Tuning an antibody Fv against a bacterial aspartate kinase

A tryptophan on a strand was the most distinctive residue of this site on bacterial aspartate kinase. The rest was mostly proline-rich loops, with a short stretch of helix. All structures and binding effects described here came from computation, not experiment.

The target sequence: MLTLRRLNDTFAIHRWPVDSAIPAAAFSASWFSITRTDEELSLVIPSYITLPSTHRSDGWQALAVVGPLDFSLTGILAGLSGTLAQAGISIFAISTFDTDILLIKAEHMEAAMNSLQQAGYRIESAPTPTALT

The starting Fv: VH: DVQLQESGPSLVKPSQTLSLTCSVTGDSITSNWWSWIRKFPGNRLEYMGYVFVDDNPDYNPSLKSRISITRDTSKNQYYLDLNSVTTEDTATYYCANQDLDYWGQGTLVTVSA VL: DIVLTQSPATLSVTPGNSVSLSCRASQSVHRLLHWYQQKSHESPRLLIKFASTSASGIPSRFSGSGSGTDFTLSINSVETEDFGMYFCQQNLEVLYTFGGGTKLEIK

Co-folded model of the target and the binder:
């Protein structure tokens, strides 16, 4: 049975020019994500860190899968995203070495958690403090 | 690694425009936002503003009607223009990178008649 | 606008003694607070980033602590080259602000 935890922070997603340097302030966050393609640098950053941006999307909240996931597991993200798609909820999904993180607009977070619980996923009953380093 | 160097006049008369150039080596100015900071007599530091992309600079509100920060990517330089200066604009002016861990050497600009 | 208040304005110390410098923010800046040293006729030098992380090449006698609104720069066993100005800077909002500075001088 898969358990998810709601993270405390609100996030912004920034689209920066492809050759941009990574902002050092991102490393002050307990979690951030940066993806570079030939066309953009995509940054997921806590909203309390204000960055210059030509394009940005605010108001994202996060559910993280609890515990390390083995690479041999299949269908983890597919199950989560499928459940939310059936509920009509858009996501921004990021996989790491150990886990998956789903970003969901704040206005849809309650519906998202309800849909995941109905599908048999466990959502931690109370938020735990997010460690900042 | 990254080096910044300010250049421009050391003396400007009141009501004129103060114009400075920052030359950057070791990094491309298109990949970062770039800052101007000044230090007044009496050791007060003021962040003046930055340029990131041409359509999205941002400036200290106390300067917003008088300041322009621009760049020339072909020369790897960025610029400060401060209009309508008074003696209160006398300061040492620094350029700096996005994280303020690399600073130019500073240039003293005196505003006097 | 995030205001940083540094205290004391001037701190007199005999070399070899330890000191602490204070910076207080008008609102939480989390750990996004940097410390700079500036000696006469020099550019500011980054000492501590993100409240407590030493910048490259900084002597271990410099350390930082704090989060939220209250921050401290500690200098253990002050050396004669440490005299000069010390500034805190918030890195939460890109239109950065600086504290008013603390002058560290020989007693």

Binder residues carry H: for the heavy chain or L: for the light chain, and target residues have no prefix. Numbering is sequential along each chain rather than by an antibody scheme.

At the start, H:W33 and H:F52 packed against that tryptophan, W16, and against P52. H:Y50 also met P52, H:V53 met P17, and H:D99 met A24. L:L32 and L:F50 covered the helix around A25 and S28, while L:H30, L:L32 and L:L92 gathered around Y48, and L:V94 lay on L51 and P52. Backbone hydrogen bonds joined H:S31 to A21 and L:L92 to T50.

The L:L32K variant's predicted affinity sank far below that of the starting design. Leucine in CDR-L1 had rested on A25, S28 and Y48, whereas with lysine no reliable complex could be modelled. Burying a charge on this largely nonpolar patch was probably too costly.

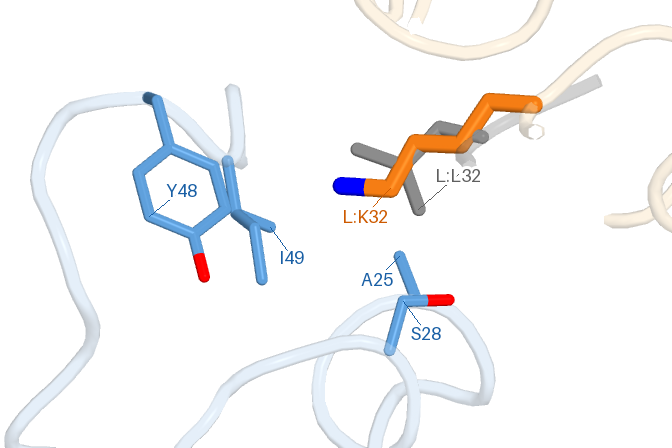
L:L32K near target A25, S28, Y48 and I49, with the old side chain gray, the new one orange and the target's residues blue. Here and below, any dashes link polar atoms that lie close in one sampled model; the discussion ignores those that don't recur across predictions.

Predicted binding after L:L32I remained comparable. Isoleucine kept S28 and traded A25 and Y48 for I49, while H:D99 gained a hydrogen bond to the A24 backbone. The position apparently tolerated another aliphatic shape, but the starting design remained the best so far.

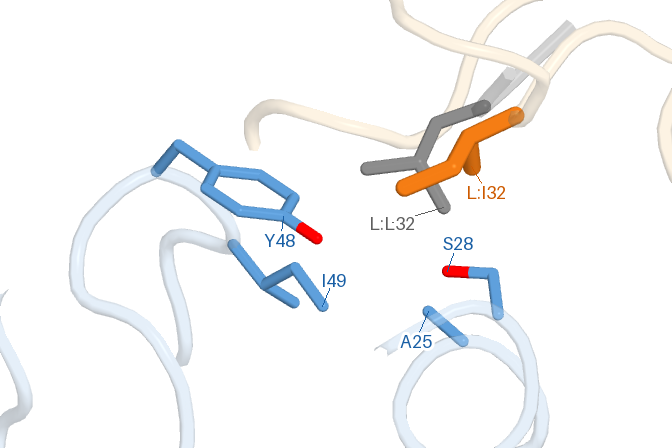
L:L32I beside target A25, S28, Y48 and I49.

Per the model, binding after H:F52N, H:N56F and L:F50L moved downward. In CDR-H2, H:N52 stayed on P52 and hydrogen-bonded to its backbone but lost W16, while H:F56 turned a faint contact into packing on T54. L:L50 left A24, A25 and S28 for F27, and L:L32 lost Y48. New hydrogen bonds from H:D54 to T54 and H:D99 to A24 did not rescue the variant. Losing the ring against W16 may have mattered, though no swap was isolated.

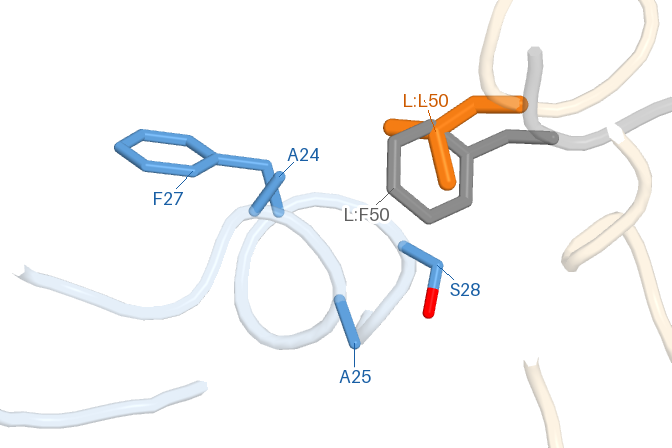
L:F50L with target A24, A25, F27 and S28.

Together, H:S31R, H:Y50R and L:F50Y seemed to diminish predicted affinity sharply. The original residues had bonded to A21, packed on P52 and covered the helix, respectively, and the variant had no dependable pose. Arginine would be a poor substitute for a ring against proline, but any of the swaps could have contributed.

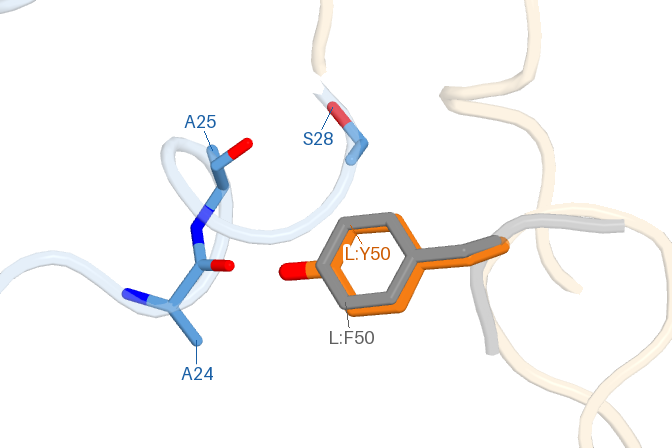
L:F50Y near target A24, A25 and S28.

With L:L92Y, computed affinity was lowered relative to the best design so far. Tyrosine in CDR-L3 still packed on Y48, but the backbone hydrogen bond to T50 disappeared, as did the contact of L:L32 with Y48. The larger ring may have fitted awkwardly here.

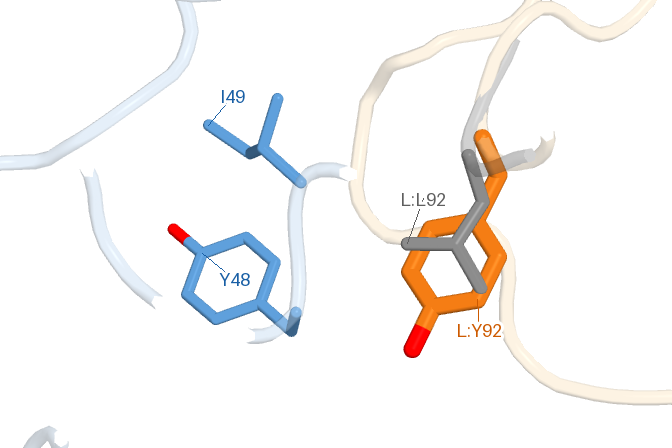
L:L92Y next to target Y48 and I49.

The variant combining H:D55I, H:D99H and L:F50I probably fell below the best design so far in predicted affinity. H:I55 reached P52 and T54, where aspartate had made no lasting contact. H:H99 in CDR-H3 kept A24, added P23 and hydrogen-bonded to the I22 and A24 backbones. However, L:I50 only grazed the helix, and L:L32 lost Y48. Added contacts did not guarantee a gain, and the responsible swap was unclear.

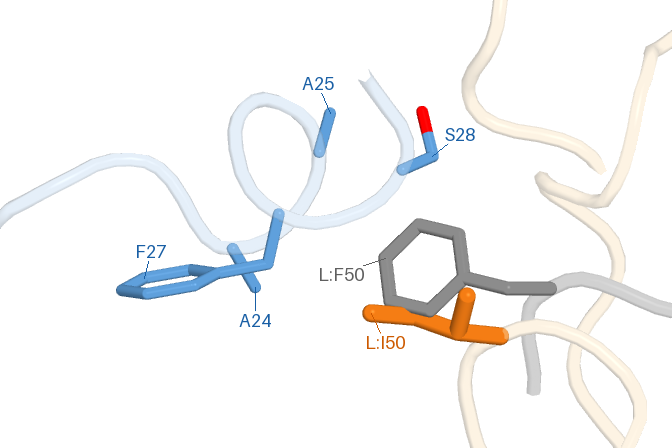
L:F50I facing target A24, A25, F27 and S28.

Modelled binding deteriorated after H:W33M. The CDR-H1 tryptophan had packed on both W16 and P52, and methionine yielded no convincing complex. A flexible chain presumably could not replace a broad, rigid face against those rings.

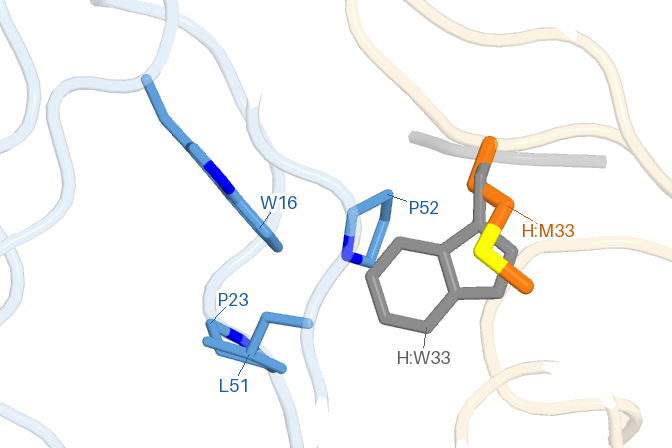
H:W33M among target W16, P23, L51 and P52.

After L:L92F, the model's estimate of binding moved downward. Phenylalanine kept Y48 and a hydrogen bond to the T50 backbone, while L:L32 again lost Y48. Since tyrosine had also fared worse, aromatic bulk was a likelier explanation than its hydroxyl group.

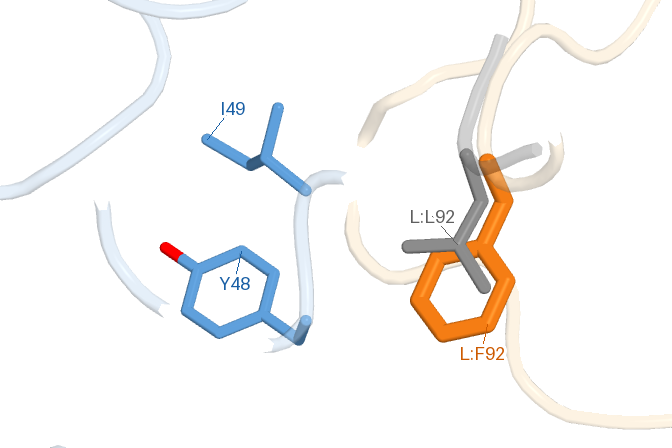
L:L92F beside target Y48 and I49.

L:R31K with L:L92I seemed to enhance predicted affinity, and this became the best design so far. L:R31 had brushed S28, and lysine merely brushed T133. Isoleucine preserved leucine's packing on Y48 and backbone bond to T50. L:L32 lost Y48 here too, so that loss alone was a poor explanation for the earlier declines. The contacts did not explain the gain or assign it to either swap.

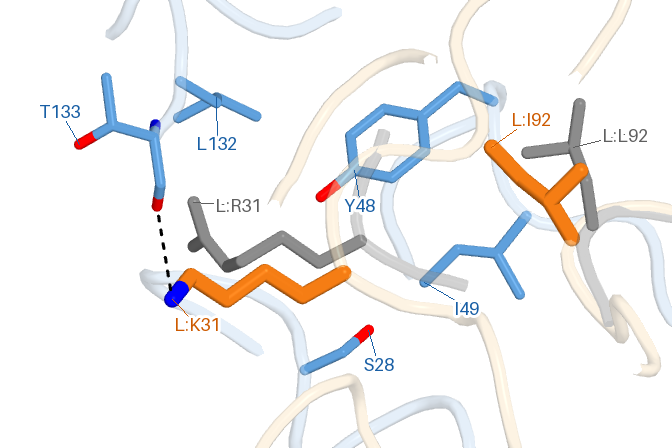
L:L92I and L:R31K with target S28, Y48, I49, L132 and T133.

With H:N32Y, expected affinity was neither raised nor lowered. Tyrosine packed on A21, which asparagine in CDR-H1 had only skimmed. Covering this small side chain apparently added little, and the swap was not kept.

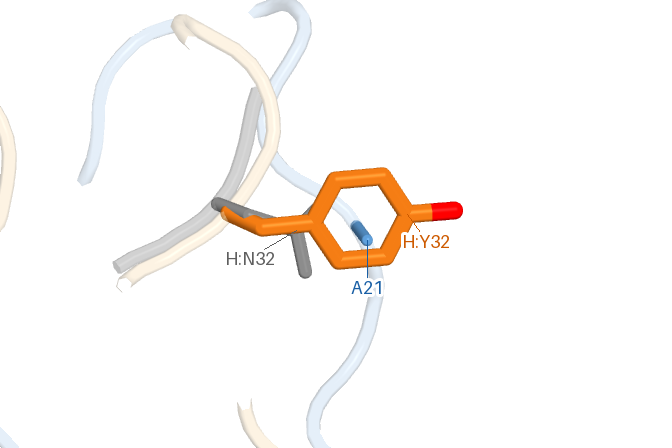
H:N32Y next to target A21.

The variant carrying H:F52W, L:N91D and L:E93K probably rose above the best design so far in predicted affinity, and replaced it. H:F52 had by then contacted W16, P52 and T54, while tryptophan covered W16, P17, P52 and S53. L:D91, like asparagine, scarcely reached A25. L:K93 packed on T50, which glutamate had only brushed, and L:V94 exchanged packing on T50 for a backbone hydrogen bond. The broader ring plausibly suited the tryptophan and prolines, but the credit belonged to the set.

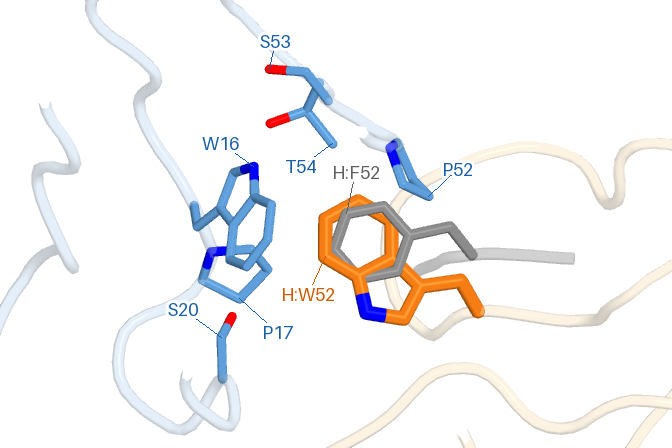
H:F52W with target W16, P17, S20, P52, S53 and T54.

Predicted binding deteriorated greatly after H:Y50S, L:L32R and L:D91A, which were discarded. No trustworthy pose remained. The swaps removed a ring from P52, replaced the leucine on A25 and S28 with a charge, and trimmed a residue that hardly touched A25. Arginine at L:32 echoed the lysine result, although H:Y50S could also have been costly.

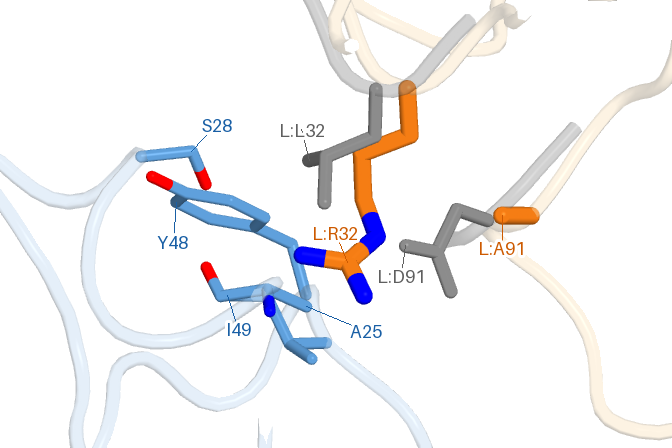
L:L32R and L:D91A, laid onto the earlier design's pose, near target A25, S28, Y48 and I49.

Per the model, binding after H:N32E moved upward, giving a new best design so far. Glutamate touched A21 as faintly as asparagine had, but neighbouring H:S31 gained packing on S20. The benefit may have been indirect, as glutamate's own contacts did not explain it.

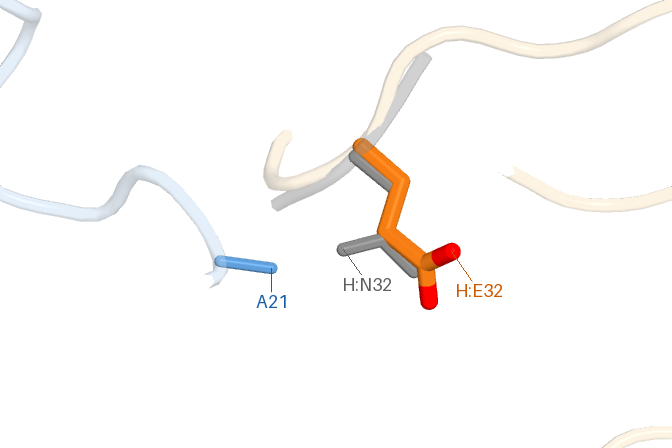
H:N32E beside target A21.

H:S31G with L:I92V seemed to leave predicted affinity intact, and neither was carried forward. Glycine lost the packing on S20 and valine lost that on Y48, while L:L32 picked up I49. The backbone bonds to A21 and T50 survived, suggesting that they mattered more than those side-chain contacts.

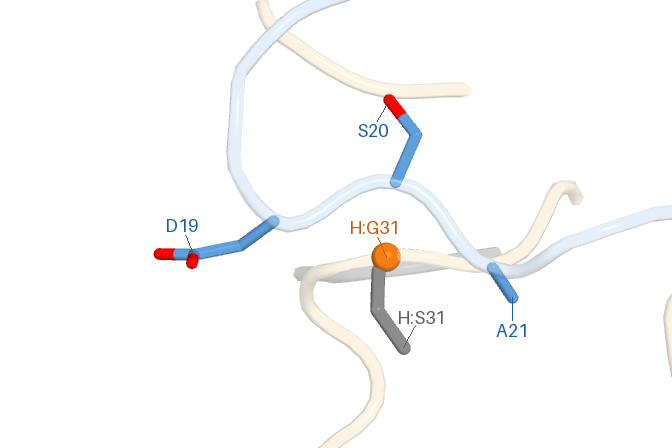
H:S31G near target D19, S20 and A21.

L:F50T neither raised nor lowered computed affinity, so the best design so far stood. The CDR-L2 phenylalanine had covered A24, A25 and S28, whereas threonine just grazed S28, and L:L32 gained I49. The ring appeared dispensable in this background, which cautioned against blaming this position for the earlier combined losses.

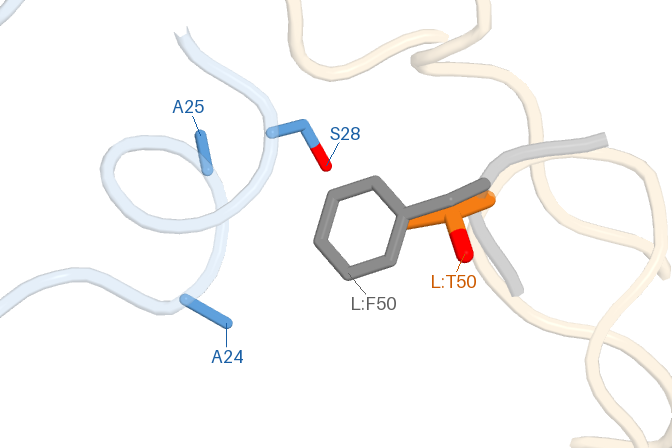
L:F50T facing target A24, A25 and S28.

The best design overall carried H:N32E, H:F52W, L:R31K, L:N91D, L:I92 in place of leucine, and L:E93K. Its predicted binding was far better than the start's, and its interface was modelled with confidence.

The final Fv: VH: DVQLQESGPSLVKPSQTLSLTCSVTGDSITSEWWSWIRKFPGNRLEYMGYVWVDDNPDYNPSLKSRISITRDTSKNQYYLDLNSVTTEDTATYYCANQDLDYWGQGTLVTVSA VL: DIVLTQSPATLSVTPGNSVSLSCRASQSVHKLLHWYQQKSHESPRLLIKFASTSASGIPSRFSGSGSGTDFTLSINSVETEDFGMYFCQQDIKVLYTFGGGTKLEIK

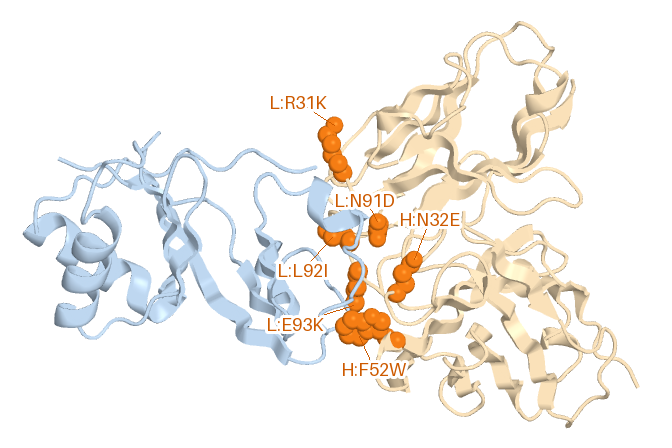
The whole final complex, with the target pale blue, the binder pale orange and side chains that differ from the start as orange spheres.

Taken together, the predictions favored broad aromatic faces against W16 and the nearby prolines: tryptophan at H:33 and, with less direct evidence, tryptophan at H:52 and tyrosine at H:50. They favored leucine or isoleucine at L:32 against the helix and a branched aliphatic residue at L:92 beside Y48, with backbone bonds to A21 and T50 preserved. Glutamate was preferred at H:32, while L:50 tolerated a smaller residue. They argued against positive charge at L:32, aromatic rings at L:92 and trading away the tryptophan at H:33.